# Tuning an Antibody Fv Against a MarR Family Transcriptional Regulator

The target is a bacterial DNA-binding transcriptional regulator of the MarR family.

Target sequence, numbered from its first residue: MKIDNSIKLIGRVREKANDFLLNELKQIGIVDIATSHGDILSTLFKYKECTMTELSNSINKDRSTVTALINKLTKFGYVSSKKDPEDNRSTIIYLTEKGKELEPNFQKISEKLYEKEYQGITDEEKDIFNKILKKIYNNF

Starting antibody, each chain numbered sequentially rather than by an antibody scheme: VH: EVKLVESGGGLVQPGGSLSLSCAASGFTFSSRHMTWVRQPPGKALEWLALIKRDIRDFTTEYSASVKGRFTISRDNSQSILYLQMNALRAEDSATYYCTRSTSSGGLLLYWGQGTTLTVSS VL: DIQMTQSPASLSVSVGETVTITCRATKNIGDDLAWYQQKQGRSPQLLVYAANKLKDGVPSRFSGSGSGTQFSLRINSLQSEDFGNYYCQHYDFDSSTFGGGTKLEIK

Backbone model:
Amino acid sequence: MKIDNSIKLIGRVREKANDFLLNELKQIGIVDIATSHGDILSTLFKYKECTMTELSNSINKDRSTVTALINKLTKFGYVSSKKDPEDNRSTIIYLTEKGKELEPNFQKISEKLYEKEYQGITDEEKDIFNKILKKIYNNF
Amino acid sequence: EVKLVESGGGLVQPGGSLSLSCAASGFTFSSRHMTWVRQPPGKALEWLALIKRDIRDFTTEYSASVKGRFTISRDNSQSILYLQMNALRAEDSATYYCTRSTSSGGLLLYWGQGTTLTVSS
Amino acid sequence: DIQMTQSPASLSVSVGETVTITCRATKNIGDDLAWYQQKQGRSPQLLVYAANKLKDGVPSRFSGSGSGTQFSLRINSLQSEDFGNYYCQHYDFDSSTFGGGTKLEIK
Repeated sequence: MKIDNSIKLIGRVREKANDFLLNELKQIGIVDIATSHGDILSTLFKYKECTMTELSNSINKDRSTVTALINKLTKFGYVSSKKDPEDNRSTIIYLTEKGKELEPNFQKISEKLYEKEYQGITDEEKDIFNKILKKIYNNF
Repeated sequence: EVKLVESGGGLVQPGGSLSLSCAASGFTFSSRHMTWVRQPPGKALEWLALIKRDIRDFTTEYSASVKGRFTISRDNSQSILYLQMNALRAEDSATYYCTRSTSSGGLLLYWGQGTTLTVSS
Repeated sequence: DIQMTQSPASLSVSVGETVTITCRATKNIGDDLAWYQQKQGRSPQLLVYAANKLKDGVPSRFSGSGSGTQFSLRINSLQSEDFGNYYCQHYDFDSSTFGGGTKLEIK
């Protein structure tokens, strides 16, 4: 009996979740951004202001990729940058008012993803799953 | 206005324990890295411990001189930084400063007035 | 790990003189060096960061220089308010180390 590679299955689950997220964004009229742009916005909804390094680590993308993502979000008017007033060496990324207006819709989409993901899964199973996933993460 | 106010210093016997606190105001506390620095009377500054901001998971770092004896922590809902000090020694006698690190990390721009610990036998 | 050796330990100088304080790192630290001033009975204050950048509001008679392992703080035309203790700091996001300090006294 062949057993499917768990790493491949995790990748396939990620692909299906991304397709779900893109469809939800489309339904609210947001068609010009990828899920990685959404990841940056969600990070900024939570933490408000971040350095480029903090965003890179948070969404697990290299600096050049994050730069490109920020440039597009800036072009659409969702984010902006400023110098840290306490330390001129640091550039801080933050949400514009237009970007902040997206938060309620992104919160709804996140709730829908959570409900879809755990459909038919008990709270105990969810807790075990998250523990195992974290252990696998830490093995690498 | 950024304000850092340390408290909890005093006189302790060797081997004892003491907790320092630092009340922070004038900024979003959970989004800033915080540091403890001490200075024995008439001696140099010594960096002790760091606790990072929310997106960095509040991870901590310690100087070798206090690792295993001191614990830095934070209560983000009350905007209080803590330093739990155990197994105190005479060489721990110092003024303890609460500081806020800049976003580039490591620079100590804002300092409290300090609180003094004396470990005496 | 990284140790900071600061010299001299003390200086006695007159107002109007130029002084130089040095700081040596045991490893190459690039420009990740700051200078602090501490007047008697007060908390330290940042003067210089990134080896040679003056913090806003610091008088232009202060200047920092150096990179790698050797660094200097220079005070031109010393004023009476400049006496006190000076510390270099290697700063890093995960840790930092101060030098031993330099006591600057008015002769």

All the structures and all the outcomes below came from computation, not from experiment, so every statement about binding is a prediction.

## CDR-H3 and CDR-L3 at the Asp87–Arg89 loop

The first mutant carried two mutations, heavy-chain Leu107 to Tyr in CDR-H3 and light-chain Tyr91 to Lys in CDR-L3. It was predicted to bind worse than the starting design, which remained the baseline. Before the change, Leu107 only grazed target Asp87, while Tyr91 hydrogen-bonded to target Arg89. The mutant could not be placed with confidence at the site. Lys91 would put a positive charge near Arg89, a likely source of repulsion, but the paired changes cannot be separated.

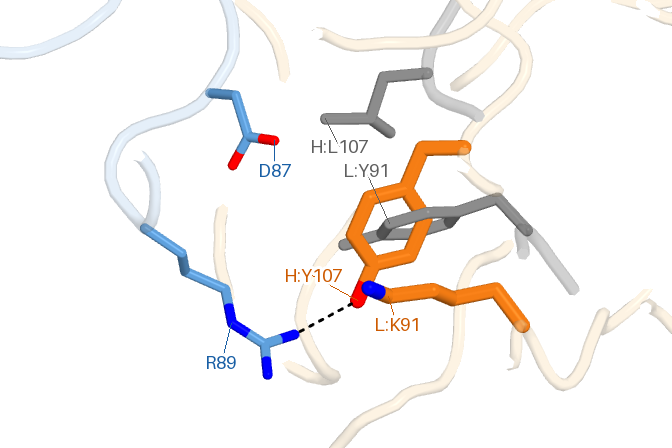
Heavy-chain Leu107 to Tyr and light-chain Tyr91 to Lys near target Asp87 and Arg89, with old side chains in gray, new ones in orange and target residues in blue. Dashes in these pictures mark polar contacts in a single prediction; the text counts only contacts that most of the models share.

## CDR-H2 at the Tyr47–Glu54 segment

The next mutant combined heavy-chain Arg53 to Thr in CDR-H2 with heavy-chain Leu109 to Tyr in CDR-H3. The predicted loss was large, and the baseline stood. Arg53 had been a busy residue: its side chain hydrogen-bonded to the backbone of target Tyr47 and Glu49 and formed a salt bridge with target Glu54. Leu109 lay against target Glu86. Neither new residue had a reliable modeled position. Thr is short and uncharged, so it could not replace the salt bridge, which may explain part of the loss; the share due to Tyr109 is unknown.

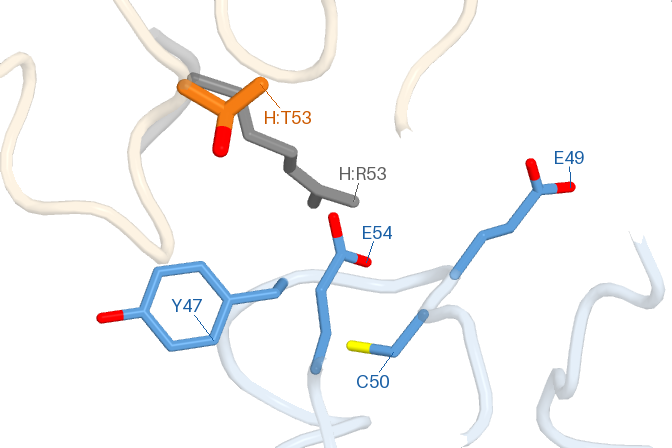
Heavy-chain Arg53 to Thr, laid onto the earlier design's pose, with target Tyr47, Glu49, Cys50 and Glu54.

Heavy-chain Arg56, also in CDR-H2, was then mutated to Tyr. This mutant was superior by the score and became the new baseline. Arg56 had both packed against target Glu54 and formed a salt bridge with it; Tyr56 kept the packing but gave up the salt bridge. Elsewhere, the backbone of heavy-chain Ser103 gained a hydrogen bond to target Asp84, heavy-chain Tyr110 gained one to Glu86, and light-chain Tyr49 gained one to the backbone of Asn88. Since Arg53 already paired with Glu54, the second positive charge was perhaps dispensable.

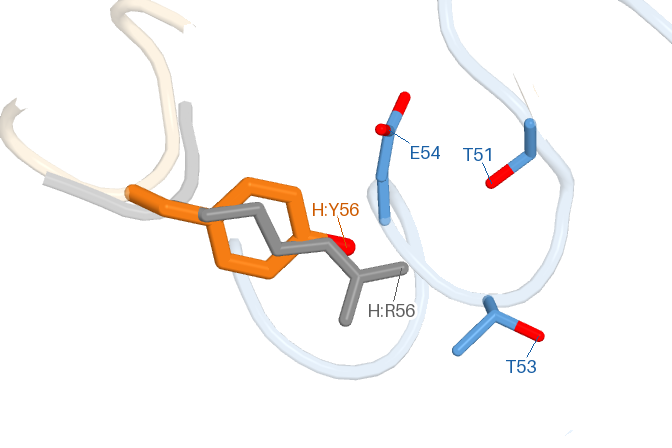
Heavy-chain Arg56 to Tyr, with target Thr51, Thr53 and Glu54.

Two CDR-H2 mutations came together in the following mutant: heavy-chain Arg53 to Leu and heavy-chain Ile55 to Pro. It was predicted to bind far worse, and the baseline was kept. Arg53 had held the contacts already described, and Ile55 had packed against target Tyr47 and Glu54. The model gave no trustworthy placement for either replacement. Leu has no charge to offer Glu54, a plausible contributor, although Pro55 may have done harm as well.

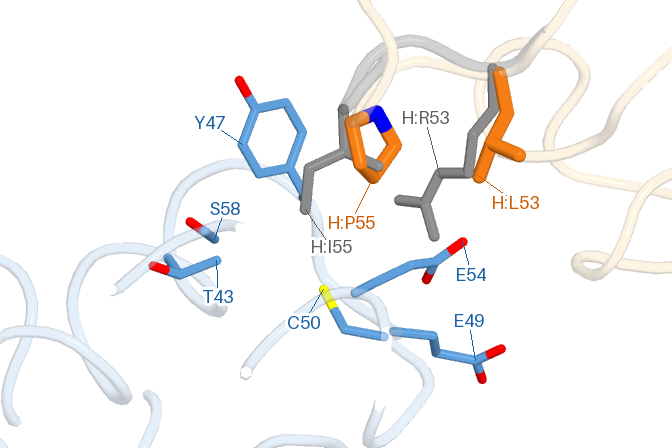
Heavy-chain Arg53 to Leu and Ile55 to Pro, laid onto the earlier design's pose, with target Thr43, Tyr47, Glu49, Cys50, Glu54 and Ser58.

Heavy-chain Ile55 was next mutated to Phe on its own. The predicted effect was neutral, and the baseline did not change. Phe55 still packed against target Tyr47 and Glu54 and reached Ser58 as well, but a hydrogen bond between heavy-chain Ser103 and target Asp84 disappeared. The larger hydrophobic contact may simply have been offset by that lost polar one.

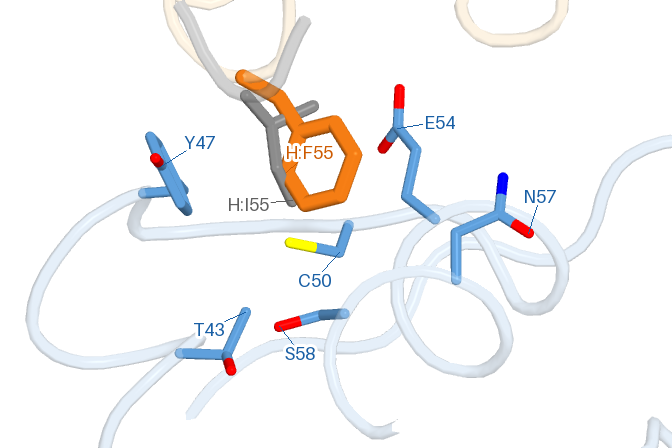
Heavy-chain Ile55 to Phe, with target Thr43, Tyr47, Cys50, Glu54, Asn57 and Ser58.

## CDR-H3 across the acidic loop and its neighbors

In CDR-H3, heavy-chain Leu107 was mutated to Ile and heavy-chain Leu109 to Glu. By the score this mutant was about level with the baseline, which was retained. Leu107 had packed against target Asp87, whereas Ile107 only brushed Glu86. Glu109 replaced a packing contact with Glu86 by a negative charge close to both Asp84 and Glu86. Heavy-chain Arg100 lost its salt bridge with Glu86, and Tyr110 lost its hydrogen bond and packing there. In return, heavy-chain Arg32 formed a salt bridge with Asp84, and the backbones of Ser103 and Ser104 hydrogen-bonded to Asp87. These gains may have balanced the expected charge repulsion.

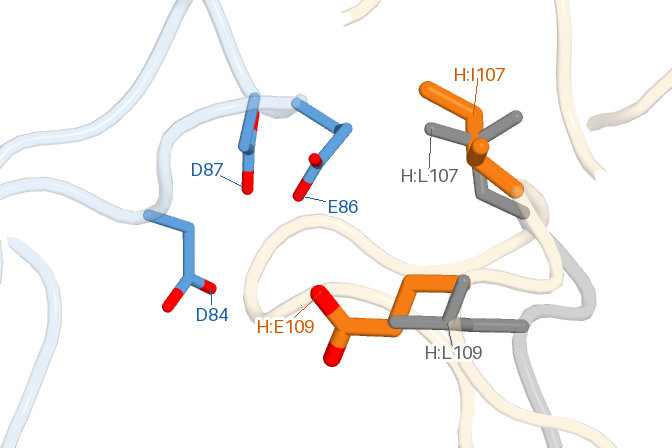
Heavy-chain Leu107 to Ile and Leu109 to Glu, with target Asp84, Glu86 and Asp87.

Another double mutant paired heavy-chain Tyr56 to Phe in CDR-H2 with heavy-chain Ser103 to Thr in CDR-H3. It was inferior by the score, leaving the baseline in place. Phe56 kept its packing on target Glu54 and added Asn57, and heavy-chain Ile55 picked up Ser58. Ser103, however, had hydrogen-bonded to Asp84 through both backbone and side chain; Thr103 made only glancing contacts with Thr51, Glu54, Asp84, Glu86 and Ile92. Heavy-chain Thr102 lost its packing on Asp87, and Tyr110 lost its contacts with Glu86. The loss of polar contacts probably outweighed the added packing, though neither mutation can be blamed alone.

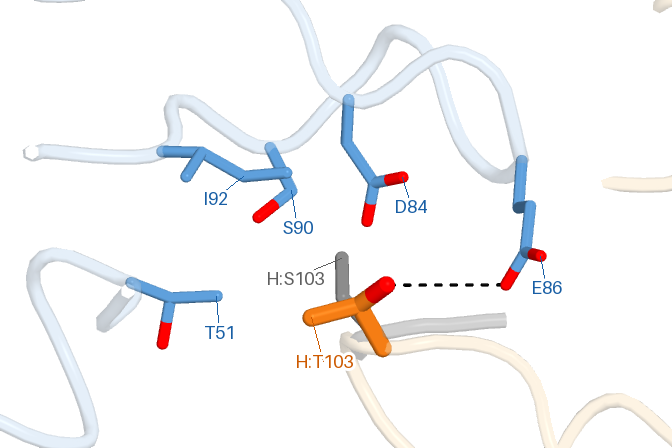
Heavy-chain Ser103 to Thr, with target Thr51, Asp84, Glu86, Ser90 and Ile92.

The same CDR-H3 position changed again in a mutant with heavy-chain Ser103 to Phe and heavy-chain Leu109 to Tyr. The predicted gain was large, and this mutant became the baseline. Phe103 gave up the hydrogen bonds to target Asp84 but packed against Glu49, Cys50, Thr51 and Ile92. Tyr109 kept the packing on Glu86. Heavy-chain Arg32 gained a salt bridge with Glu86, and Ser104 exchanged a hydrogen bond to Asp87 for one to Ser90. Leu107 lost its packing on Asp87, and Tyr110 its hydrogen bond to Glu86. A large aromatic ring suits a surface that includes Cys50 and Ile92, a likely reason for the gain, but this pair alone does not show how much Tyr109 added.

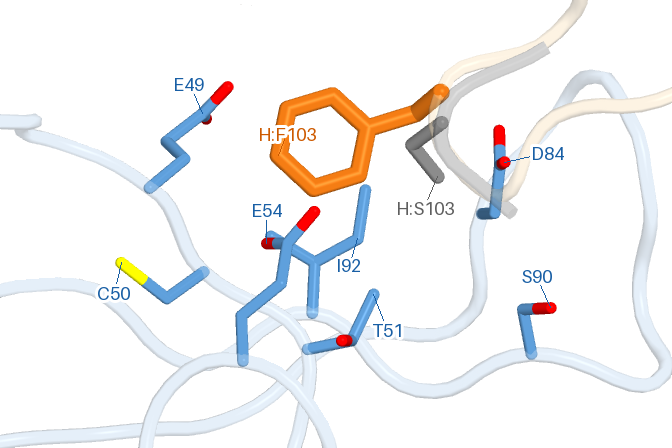
Heavy-chain Ser103 to Phe, with target Glu49, Cys50, Thr51, Glu54, Asp84, Ser90 and Ile92.

A further mutant joined heavy-chain Tyr56 to Lys in CDR-H2 with heavy-chain Ser104 to Asn in CDR-H3. It was predicted to bind far worse, so the baseline was unchanged. Tyr56 had hydrogen-bonded to target Glu54 and packed against it, and Ser104 had hydrogen-bonded to Ser90. The mutant had no dependable modeled pose. Lys might have been expected to attract Glu54, so simple charge does not account for the result, and the contacts do not reveal which mutation was responsible.

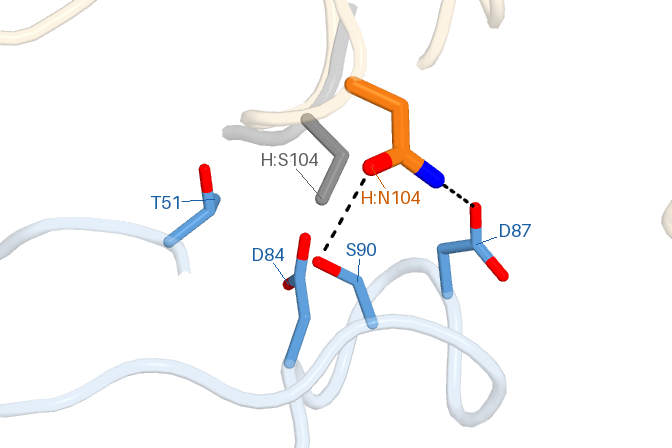
Heavy-chain Ser104 to Asn, with target Thr51, Asp84, Asp87 and Ser90.

Heavy-chain Phe103 was then mutated to Val as a single change. The predicted effect was negative, and the baseline held. Where Phe103 had packed against target Glu49, Cys50, Thr51 and Ile92, Val103 touched only Ile92. Val is hydrophobic too, so the likely shortfall was size: it was too small to cover the same surface.

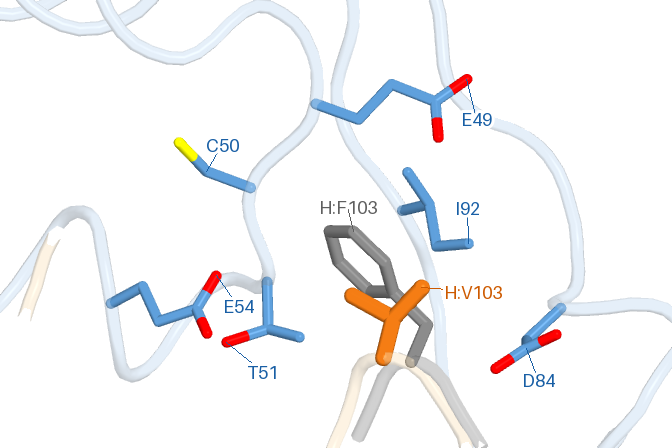
Heavy-chain Phe103 to Val, with target Glu49, Cys50, Thr51, Glu54, Asp84 and Ile92.

## CDR-H2 at Tyr47, and the light chain at Asn88 and Arg89

Heavy-chain Asp54 in CDR-H2 was mutated to Gly. This mutant was predicted to bind worse and was not carried forward. Asp54 had packed against target Tyr47, which Gly54 merely skimmed, and the neighboring Arg53 lost its hydrogen bond to the Tyr47 backbone. Removing the side chain probably cost contact directly.

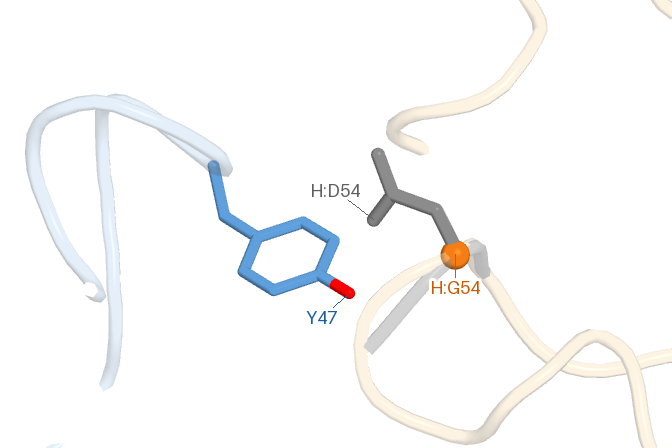
Heavy-chain Asp54 to Gly, with target Tyr47.

On the light chain, Lys53 in CDR-L2 was mutated to Arg. No clear change was predicted, and the baseline stayed. Lys53 had packed against target Asn88; Arg53 hydrogen-bonded to Asn88 and packed against Arg89, while light-chain Tyr49 gained a hydrogen bond to Asn88. Placing one positive side chain beside another may have cancelled the benefit of the extra contacts.

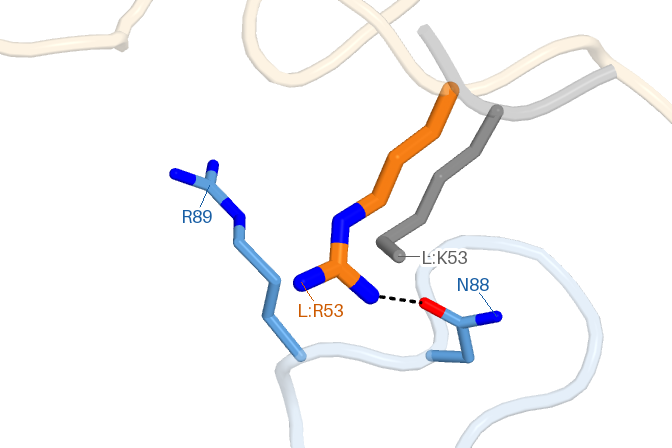
Light-chain Lys53 to Arg, with target Asn88 and Arg89.

The next mutant combined heavy-chain Arg32 to Tyr in CDR-H1 with light-chain Ala50 to Pro in CDR-L2. It scored about the same as the baseline, which was kept. Arg32 had formed a salt bridge with target Glu86, whereas Tyr32 made no lasting contact. Pro50 packed against Arg89 just as Ala50 had. Heavy-chain Tyr110 now hydrogen-bonded to and packed against Glu86, and light-chain Tyr49 hydrogen-bonded to the Glu86 backbone. These new contacts may have made up for the lost salt bridge.

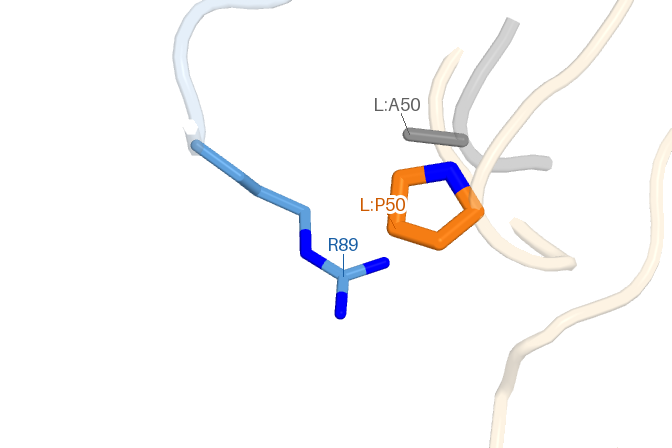
Light-chain Ala50 to Pro, with target Arg89.

## CDR-H3 at Glu86 and Asp87

Heavy-chain Thr102 in CDR-H3 was mutated to Arg. The predicted loss was large, and the baseline survived. Thr102 had packed against target Glu86 and Asp87; Arg102 kept only Glu86, and the adjacent Phe103 lost its packing on Cys50. A positive charge should suit this acidic loop, so the bulk of Arg is the likelier problem.

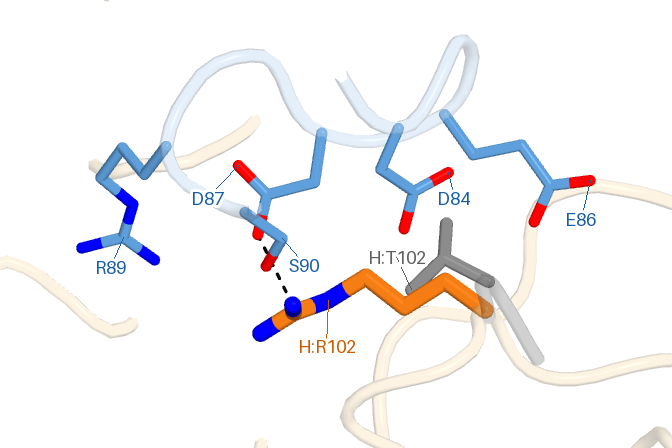
Heavy-chain Thr102 to Arg, with target Asp84, Glu86, Asp87, Arg89 and Ser90.

Heavy-chain Arg100, also in CDR-H3, was mutated to Tyr. This mutant was far inferior by the score, and the baseline remained. Tyr100 still engaged target Glu86, through a hydrogen bond and packing, but the salt bridge was gone, and Phe103 lost its packing on Cys50 and Thr51. The missing positive charge probably mattered beside this acidic residue.

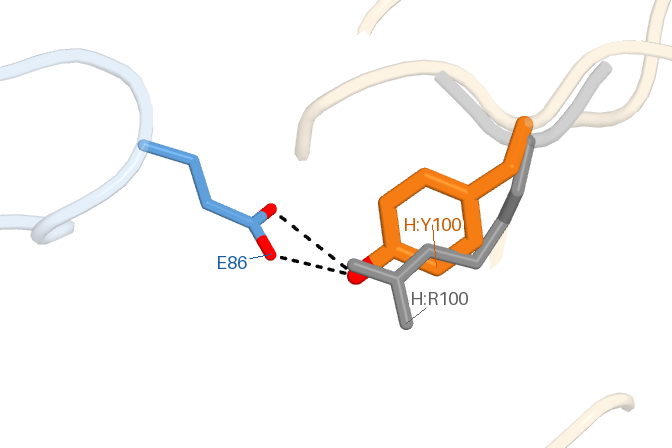
Heavy-chain Arg100 to Tyr, with target Glu86.

## CDR-L1 at Arg89, and CDR-H2 at Tyr47

Light-chain Asp32 in CDR-L1 was mutated to Tyr. The predicted effect was close to nil, and the baseline was retained. Asp32 had formed a salt bridge with target Arg89, which Tyr32 barely reached, and light-chain Lys53 lost its packing on Asn88. Light-chain Asp31 also paired with Arg89 in the baseline, so the charge of Asp32 may have been partly redundant.

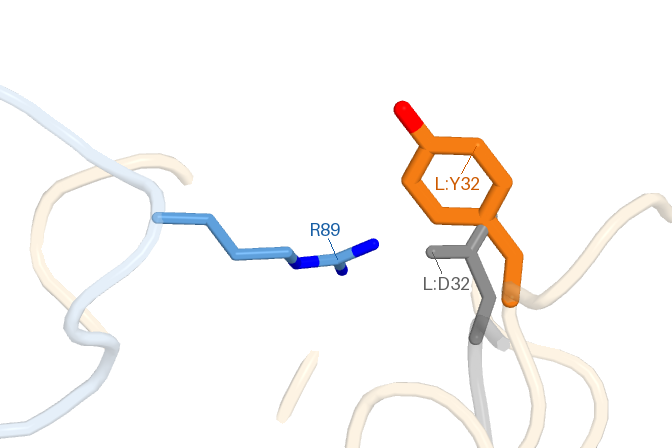
Light-chain Asp32 to Tyr, with target Arg89.

Finally, heavy-chain Asp54 to Ala in CDR-H2 was combined with light-chain Asp32 to Glu in CDR-L1. The mutant was predicted to bind worse, and the baseline stood. Ala54 still packed against target Tyr47, but Arg53 again lost its hydrogen bond to the Tyr47 backbone. Glu32 had no stable contact with the target, and Phe103 lost its packing on Cys50 and Thr51. Losing the acidic side chain at position 54 may have unsettled Arg53, though the pairing leaves this open.

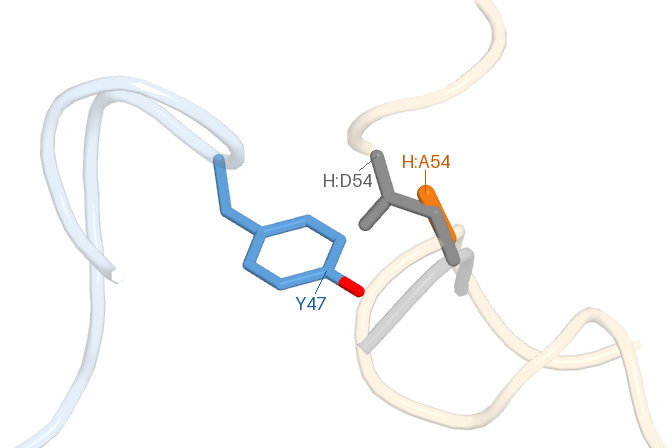
Heavy-chain Asp54 to Ala, with target Tyr47.

## The best design and what this target wants

The best design carried three heavy-chain mutations, Arg56 to Tyr, Ser103 to Phe and Leu109 to Tyr, and was predicted to bind far better than the start.

Sequence of the best design: VH: EVKLVESGGGLVQPGGSLSLSCAASGFTFSSRHMTWVRQPPGKALEWLALIKRDIYDFTTEYSASVKGRFTISRDNSQSILYLQMNALRAEDSATYYCTRSTFSGGLLYYWGQGTTLTVSS VL: DIQMTQSPASLSVSVGETVTITCRATKNIGDDLAWYQQKQGRSPQLLVYAANKLKDGVPSRFSGSGSGTQFSLRINSLQSEDFGNYYCQHYDFDSSTFGGGTKLEIK

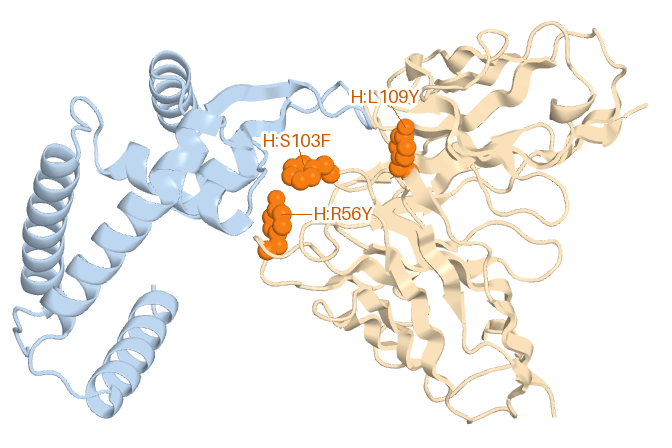
The whole final complex, with the target in pale blue, the binder in pale orange and the side chains that differ from the start as orange spheres.

The predictions favored a heavy chain that grips two target regions. At Tyr47–Glu54, CDR-H2 appeared to need a long, positive Arg53, although both of its replacements were tested alongside other mutations. Asp54 was worth keeping: Gly was worse alone, and Ala was worse in a pair. Tyr was preferred to Arg at position 56, while Phe and Lys there were tried only in losing pairs. Position 55 accepted Ile or Phe.

In CDR-H3, position 103 favored a large aromatic residue against Glu49, Cys50, Thr51 and Ile92, and shrinking it to Val was unfavorable. Arg100 should keep its positive charge facing Glu86, and Thr102 should stay small. Position 109 is less certain, since every change there came with another.

The light chain looked more forgiving. Lys53 to Arg and Asp32 to Tyr changed little, but Tyr91 to Lys, beside Arg89, appeared only in a losing pair. The main things to avoid are losing positive charge at heavy-chain Arg100, adding bulk at Thr102 and trimming Phe103 or Asp54.